Biochemist: The target is a GIY-YIG nuclease family protein, with this sequence: MSRLMTLTLTSHRGRDYPVELFTPDTAFTDTGAVYLFLRMPEGRSLQAQVLYVGESDRMASQLGHDRRPGGPWERALALGFDTVGGLPLARPEDRALIAREFIHSWNPPCNDGHGTLSGLVGLTAPSAFQLRRAMVGK

The starting minibinder is: FRGIDAFATGLDSPRSARTLFLLFLQALSRSREEGEVFLEYFVRNATDAQARRFFALNAREVEGESPEAREVFAAAAARFRELERERAR

Backbone model:
Amino acid sequence: MSRLMTLTLTSHRGRDYPVELFTPDTAFTDTGAVYLFLRMPEGRSLQAQVLYVGESDRMASQLGHDRRPGGPWERALALGFDTVGGLPLARPEDRALIAREFIHSWNPPCNDGHGTLSGLVGLTAPSAFQLRRAMVGK
Amino acid sequence: FRGIDAFATGLDSPRSARTLFLLFLQALSRSREEGEVFLEYFVRNATDAQARRFFALNAREVEGESPEAREVFAAAAARFRELERERAR
């Protein structure tokens, strides 16, 4: 279990996903994951903007490719991307299914070029039960 | 060198510290225990710089919140200072 704060993202289907949040300059490993480029809320809001959803069996390598000129990294930065969300998933069919669900949920502007700012997700603090379980491994 | 351990680094900005504070208030609205565990997790996992920034930036904001929020926030700040002193030895 990660030592980092995990925030719950709720999809349009009402399913909760424990997404770990990182700075964009994080040195990731090549794990299988669904990942997001997010703009965290401002003011007294807990609504984050989902700017891009990707998935890969090798997250670090994929993020390196994403940084290509004109790629989703630069496009998301132009829209205020400041946070990477990660959901480690070992099975490729799970990654494909969940990435599609996230894309349907938030229609991220950097995935299809139709750029809308309607891709808002409410951030939810993890439960005490979830946080206590995370702390036990420490 | 795992990427997972960078959560606290990514929450160095004033915006991130404010978002964490609002998440604390949300957890607290569910119950006192929820708020307490949220801040305990944060204190245990943040770097000293991140925790110092979080408590400093939100100290005035919490004065406008419920007495329970002030109490739980103050207790977590005190716990952070204890851990900070232990690490300095």

Structural biologist: All structures and binding effects here are computed rather than measured, and may be mistaken.

Biochemist: If we introduce Leu22→Thr and Glu33→Gln, should we expect the binder to improve?

Structural biologist: No, expect no meaningful change. Thr22 still lies against target Arg44 and Leu46. Gln33 stays against target Arg132 but, being neutral, loses the salt bridge, which seems dispensable here. The starting design remains the baseline, on which we build until a mutant beats it.

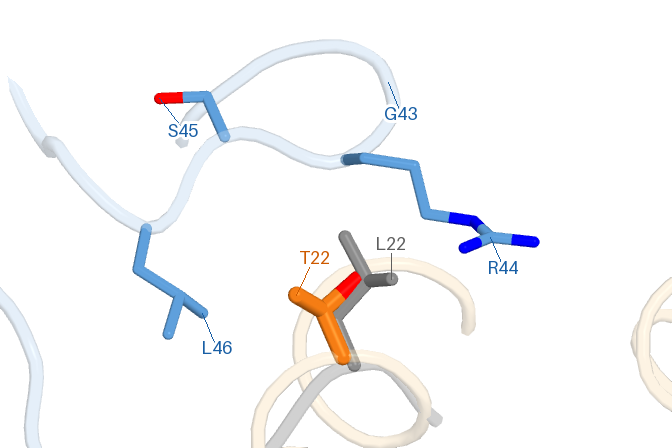
Leu22→Thr near target Arg44 and Leu46, with the old side chain gray, the new one orange and target residues blue. Here and below, any dashes link polar atoms that lie close in one sampled model; the text follows the consensus of the predictions, so the two can differ.

Biochemist: How does predicted affinity change with Ile4→Phe, Asp5→Glu and Phe7→Arg?

Structural biologist: It holds steady. In the binder's first helix, Ile4 rests on target Phe22, and Phe7 on target Leu4, Met5 and Leu21. In the mutant, the pose shifts and none of the edited residues keeps a steady contact, suggesting this helix contributes little.

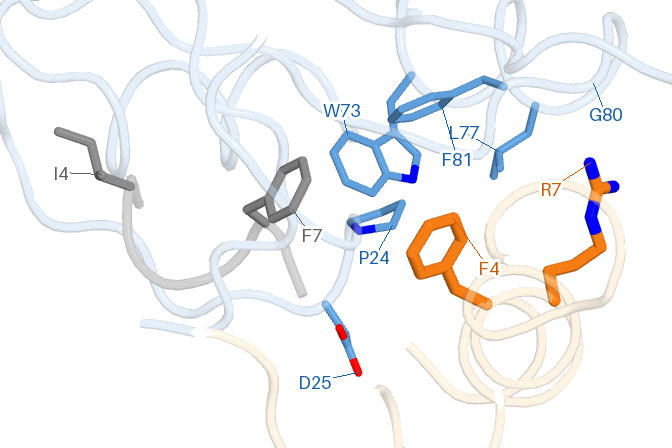
Ile4→Phe and Phe7→Arg, with the old binder overlaid on the new pose and target Pro24, Asp25, Trp73 and Leu77 drawn.

Biochemist: Is the Arg15→Asn mutant predicted to bind more strongly than the baseline, or more weakly?

Structural biologist: Neither; it is modelled as equivalent. Arg15, in the second helix, forms salt bridges with target Glu42 and Asp82. Asn15 instead hydrogen-bonds to the backbone of target Pro41, which may offset their loss.

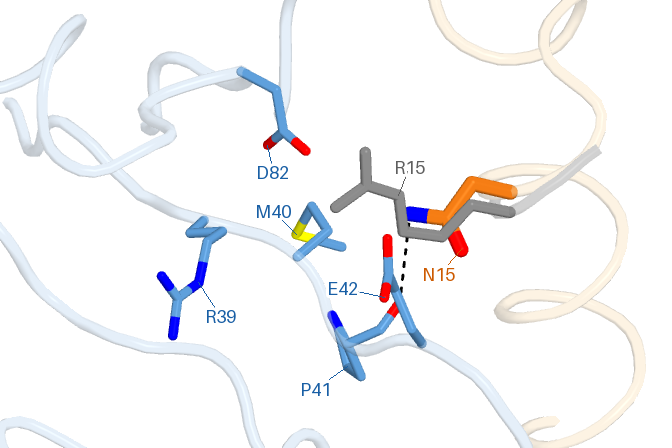
Arg15→Asn beside target Pro41, Glu42 and Asp82.

Biochemist: By your best estimate, do Glu33→Tyr, Glu34→Gln and Tyr41→Asp strengthen, weaken or preserve binding?

Structural biologist: They preserve it, by this prediction. In the third helix, Tyr33 hydrogen-bonds to target Arg132, while Gln34 loses a bond to the backbone of target Ala128. Asp41 gives up the ring's contacts with target Leu4, Met5 and Ala134 but pairs with target Arg3, and binder Glu40 pairs with target Arg132. New salt bridges may compensate for lost packing.

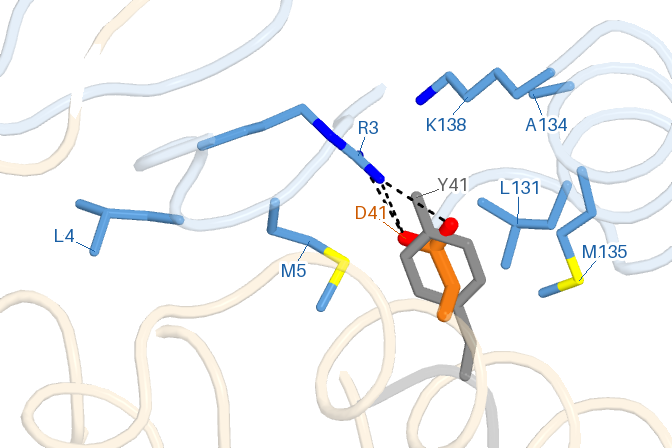
Tyr41→Asp among target Arg3, Leu4, Met5, Leu131 and Met135.

Biochemist: Should we expect an improvement from Ser16→Leu?

Structural biologist: Yes, a large improvement is expected. Ser16, in the second helix, has no steady partner, whereas leucine reaches target Met40. The pose shifts, binder Arg15 also meets that methionine, and binder Ser13 hydrogen-bonds to target Asp82. Covering an oily side chain with another plausibly seats this whole stretch better, even though Arg15 now approaches the target's positive Arg39. This mutant becomes the baseline.

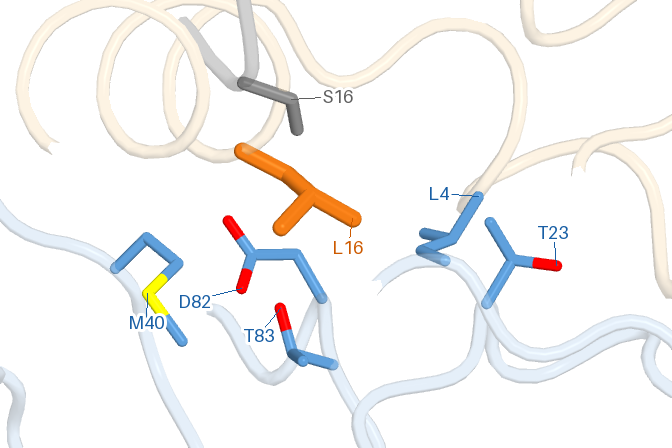
Ser16→Leu with target Leu4, Met40, Asp82 and Thr83.

Biochemist: Describe the change in predicted affinity from Leu20→Val and Leu25→Glu.

Structural biologist: Predicted affinity falls. Leu20, in the second helix, nestles against target Leu4 and Met5, which the shorter valine no longer holds. Glu25 gains a salt bridge with target Arg44, but binder Phe38 and Gln50 lose contacts. Lost hydrophobic packing is a likely cause, though the edits aren't separated.

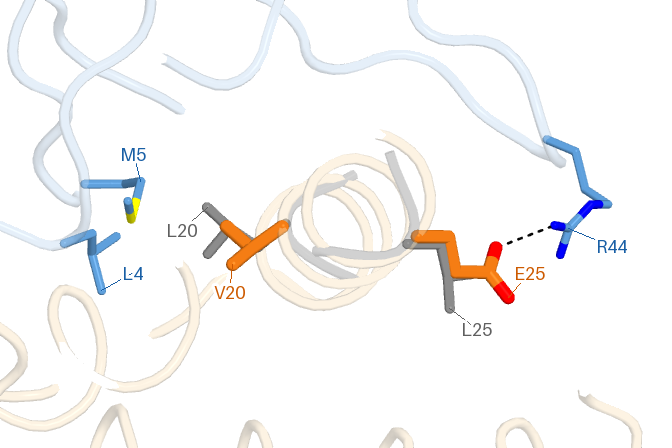
Leu20→Val and Leu25→Glu with target Leu4, Met5 and Arg44.

Biochemist: Do Arg15→Gln, Leu22→Gly and Glu61→Arg make a stronger binder than the baseline, or a weaker one?

Structural biologist: A far weaker one, as modelled. Gln15 loses arginine's salt bridges to target Glu42 and Asp82 and its hydrogen bonds to the backbone of target Met40 and Gly80. Gly22 surrenders most of leucine's packing and may loosen the helix; position 61 has no steady contact either way. The pose shifts, and binder Leu16 leaves target Met40. Since asparagine at 15 is tolerated in the starting design, I can't simply blame the missing arginine.

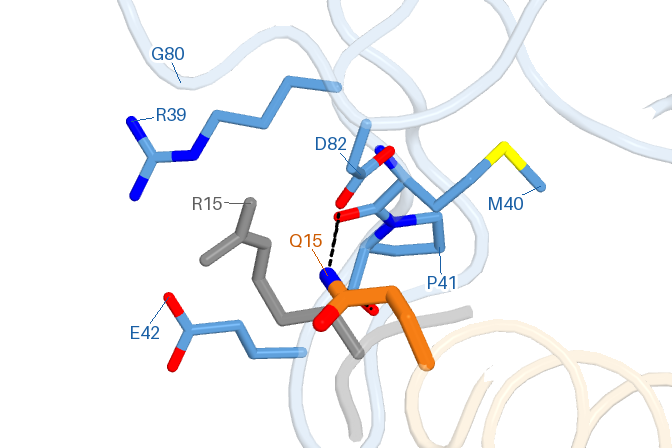
Arg15→Gln near target Met40, Glu42, Gly80 and Asp82.

Biochemist: Would you estimate that Ala8→Arg, Gly10→Ile and Tyr41→Ser strengthen, weaken or preserve binding?

Structural biologist: They weaken it, by this prediction. In the binder's loop, Arg8 only grazes the target, while Ile10 gains target Leu4 and Thr23. Little Ser41 keeps only target Leu131 among tyrosine's partners. The pose also shifts, parting binder Leu16 from target Met40, so the cost could arise in either region.

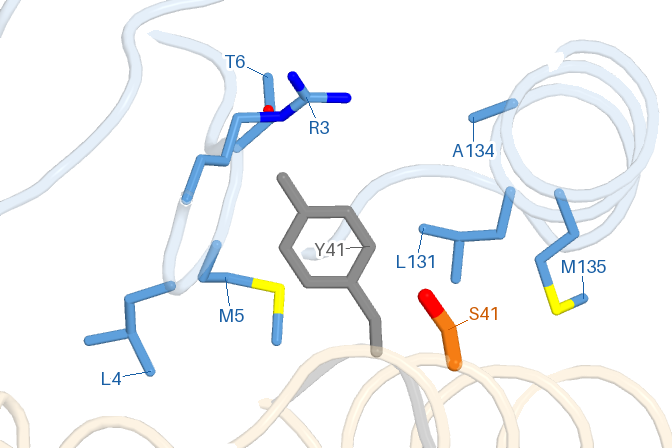
Tyr41→Ser among target Arg3, Leu4, Met5, Leu131 and Met135.

Biochemist: If we introduce Phe38→Ser, should the binder improve?

Structural biologist: No, expect a large decline. Phe38 extends from the third helix onto target Met5, Ala125 and Pro126, whereas serine merely brushes target Met5 and Leu131. As a lone edit, this is good evidence that the position matters, probably because a small polar group cannot fill that nonpolar space.

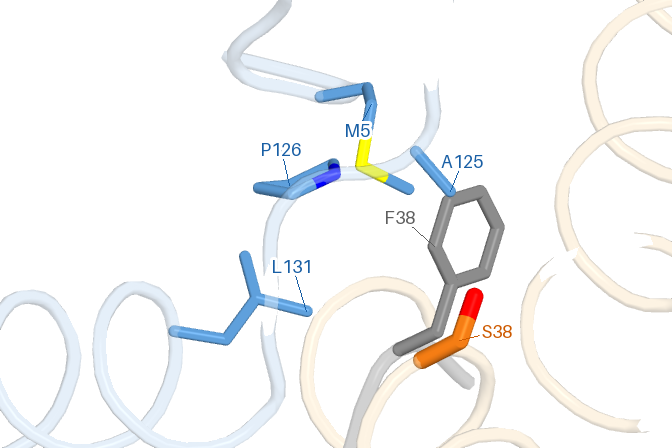
Phe38→Ser with target Met5, Ala125, Pro126 and Leu131.

Biochemist: What happens to predicted affinity with Ala8→Ser and Gln50→Asp?

Structural biologist: It holds steady. Position 8 just skims target Asp25 either way. In the fourth helix, Asp50 loses glutamine's hydrogen bonds to target Ser2 and Thr23 but stays against target Leu4. Those bonds seem to add little, perhaps because water can replace them.

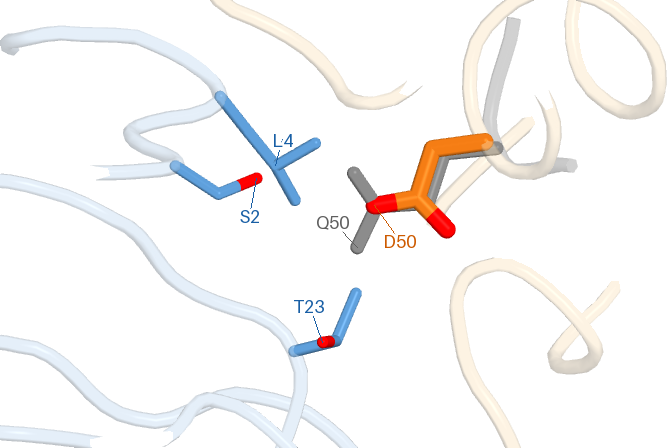
Gln50→Asp near target Ser2, Leu4 and Thr23.

Biochemist: Which describes the mutant with Phe7→Arg, Leu11→Arg and Gln50→Asp: stronger or weaker?

Structural biologist: Neither; predicted binding is equivalent. The backbones of Arg7 and Arg11 gain hydrogen bonds to target Ala27 and Asp25 respectively, while position 50 again loses its own, and binder Asn45 releases target Lys138. It looks like an even trade of polar contacts.

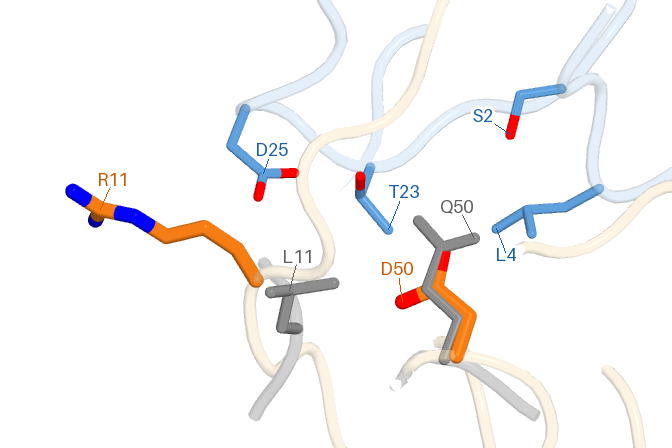
Gln50→Asp and Leu11→Arg with target Ser2, Leu4, Thr23 and Asp25.

Biochemist: What is your estimate for Thr19→Val, Glu34→Asp and Gln50→Asp: is binding strengthened, weakened or preserved?

Structural biologist: Weakened, as computed. Val19, in the second helix, keeps target Met40 and adds Pro41. Asp34 hydrogen-bonds to the backbone of target Ala128, and Asp50 has no steady partner. However, the pose shifts, separating binder Ser13 from target Asp82 and binder Arg15 from target Met40. Gln50→Asp is tolerated in other mutants, so I suspect one or both of its companions.

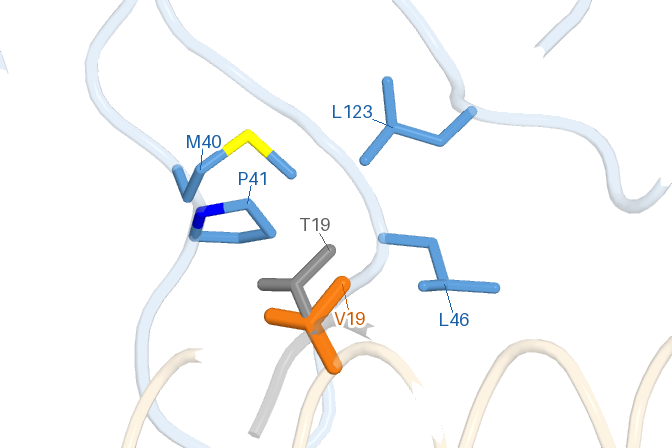
Thr19→Val beside target Met40, Pro41, Leu46 and Leu123.

Biochemist: Should we expect Leu16→Ala with Tyr41→Phe to improve the binder?

Structural biologist: No, expect a decline. Ala16 falls short of target Met40, the pose shifts, and neighbouring Ser13 and Arg15 lose contacts too. Phe41 keeps target Leu131 and Met135 but loses target Arg3, Leu4 and Met5. Given the gain from Ser16→Leu, shortening position 16 is the likelier cause, though this pair cannot prove it.

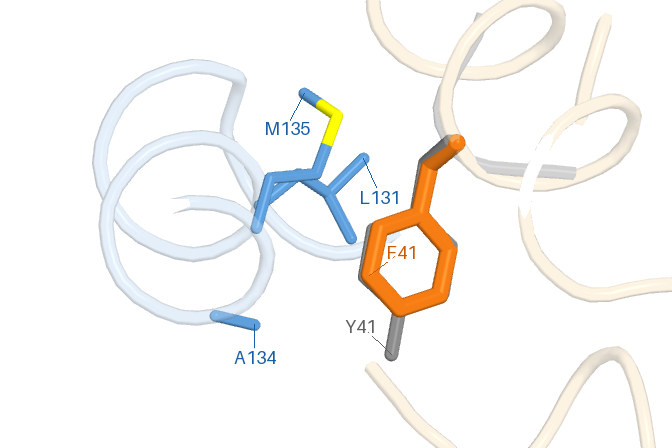
Tyr41→Phe near target Leu131, Ala134 and Met135, with the old binder overlaid on the new pose.

Biochemist: How does predicted affinity respond to Asp12→Ile and Leu22→Arg?

Structural biologist: Predicted affinity rises. Loop residue Asp12 has no steady contact, but isoleucine reaches the hydrophobic target Leu4. Arg22 keeps leucine's packing against target Arg44 and Leu46, presumably through its long carbon stem, despite bringing like charges together. Binder Ile4 also gains contacts around target Phe22. Neither edit can take sole credit, and both join the baseline.

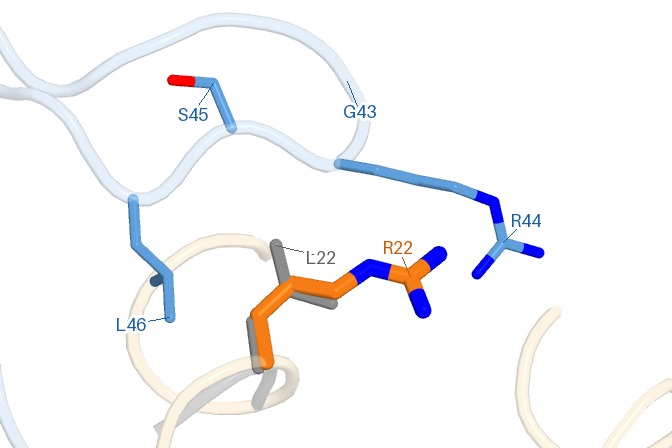
Leu22→Arg alongside target Gly43, Arg44, Ser45 and Leu46.

Biochemist: With Gly10→His, Arg15→Glu and Arg30→Pro, is the binder stronger or weaker than that baseline?

Structural biologist: Far weaker, by prediction. No reliable binding arrangement emerges, so there are no new contacts to interpret. In the old arrangement, Glu15 would face the target's acidic Glu42 and Asp82. Proline could distort the second helix and would remove Arg30's hydrogen bonds to the backbone of target Ala125 and Pro126. Both explanations are inferences, and His10 may contribute.

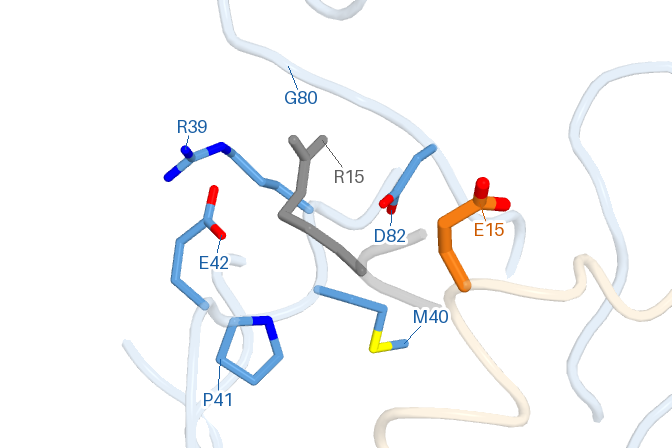
Arg15→Glu, with the mutant overlaid on the baseline's pose and target Arg39, Glu42 and Asp82 drawn.

Biochemist: Do you estimate that Leu11→Gly, Thr47→Arg and Gln50→Asp strengthen, weaken or preserve binding?

Structural biologist: They strengthen it, by this prediction. Loop residue Thr47 hardly reaches the target, whereas arginine lies against target Ser2, hydrogen-bonds to Thr23 and forms a salt bridge with Asp25. The backbone of binder Gly11 bonds to that same aspartate, while position 50 stays marginal. Binder Leu20 and Gln26 gain packing as Ile4 loses its contacts. Engaging target Asp25 from two loops plausibly explains the gain, and all three edits enter the baseline.

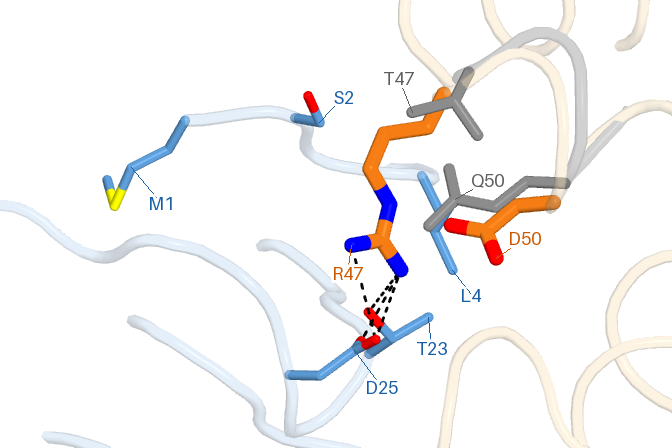
Thr47→Arg and Gln50→Asp with target Ser2, Leu4, Thr23 and Asp25.

Biochemist: If we introduce Arg44→Val in the binder, should we expect an improvement?

Structural biologist: No, expect no meaningful change. This third-helix arginine only grazes target Met135, and valine has no steady contact, so there seems little to lose. Binder Tyr41 gains a hydrogen bond to target Thr6 without evident benefit.

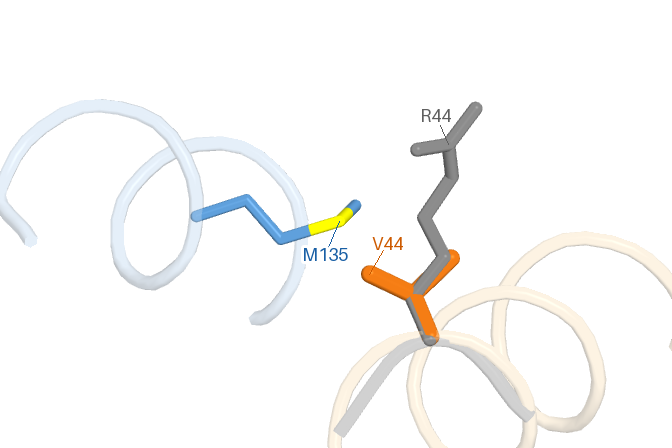
Binder Arg44→Val near target Met135.

Biochemist: Describe the change in predicted affinity from Tyr41→Phe alone.

Structural biologist: Predicted affinity holds steady. Removing the hydroxyl costs the hydrogen bond to target Arg3, but the ring still sits against target Arg3, Met5, Leu131 and Met135, and adds Ala134. The hydroxyl appears dispensable, which also points toward Leu16→Ala as the trouble in the earlier pair. The baseline keeps tyrosine.

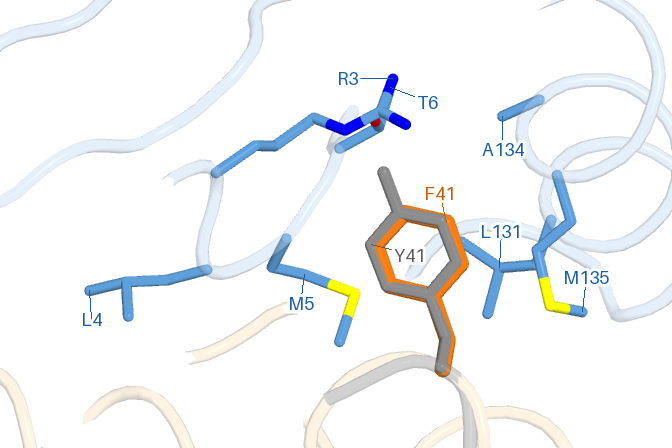
Tyr41→Phe among target Arg3, Met5, Leu131, Ala134 and Met135.

Biochemist: Which design comes out best overall?

Structural biologist: The one carrying Leu11→Gly, Asp12→Ile, Ser16→Leu, Leu22→Arg, Thr47→Arg and Gln50→Asp. It is predicted to bind far better than the start, with a confidently modelled interface.

Its sequence is: FRGIDAFATGGISPRLARTLFRLFLQALSRSREEGEVFLEYFVRNARDADARRFFALNAREVEGESPEAREVFAAAAARFRELERERAR

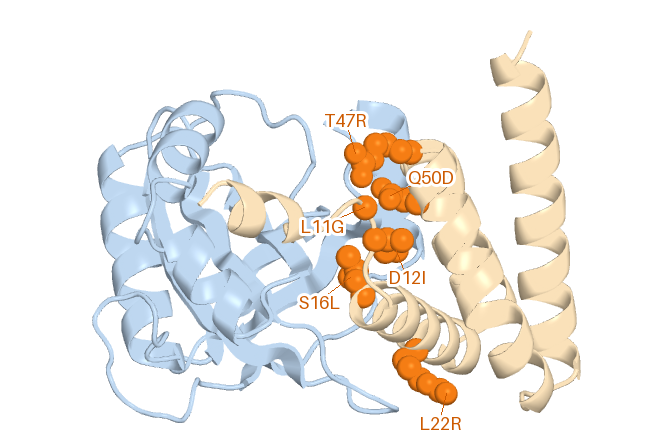
The final complex, with the target pale blue, the binder pale orange and side chains that differ from the start as orange spheres.

Biochemist: So what does this target want from a binder?

Structural biologist: The predictions favor substantial hydrophobic side chains on the second and third helices. The clearest cases are binder Leu16 against target Met40, and binder Phe38 against target Met5, Ala125 and Pro126. Binder Leu20, over target Leu4 and Met5, probably belongs with them. Binder Leu23 and Val37 add packing, and Gln26 and Arg30 bond to the target's backbone around Ala125, though none of these is tested alone.

In the loops, the predictions favor Arg47 and Gly11 engaging target Asp25, along with isoleucine at 12, each supported only in combination. Binder position 22 accepts leucine, threonine or arginine, all of which keep its packing. Position 41 does equally well with tyrosine or phenylalanine, and tolerates aspartate when new salt bridges accompany it. The first helix and positions 33, 44 and 50 look forgiving.

They disfavor serine at 38 and small side chains at 16. Less certainly, they argue against shortening Leu20, putting glycine at 22 or proline at 30, and placing an acid at 15, opposite target Glu42 and Asp82.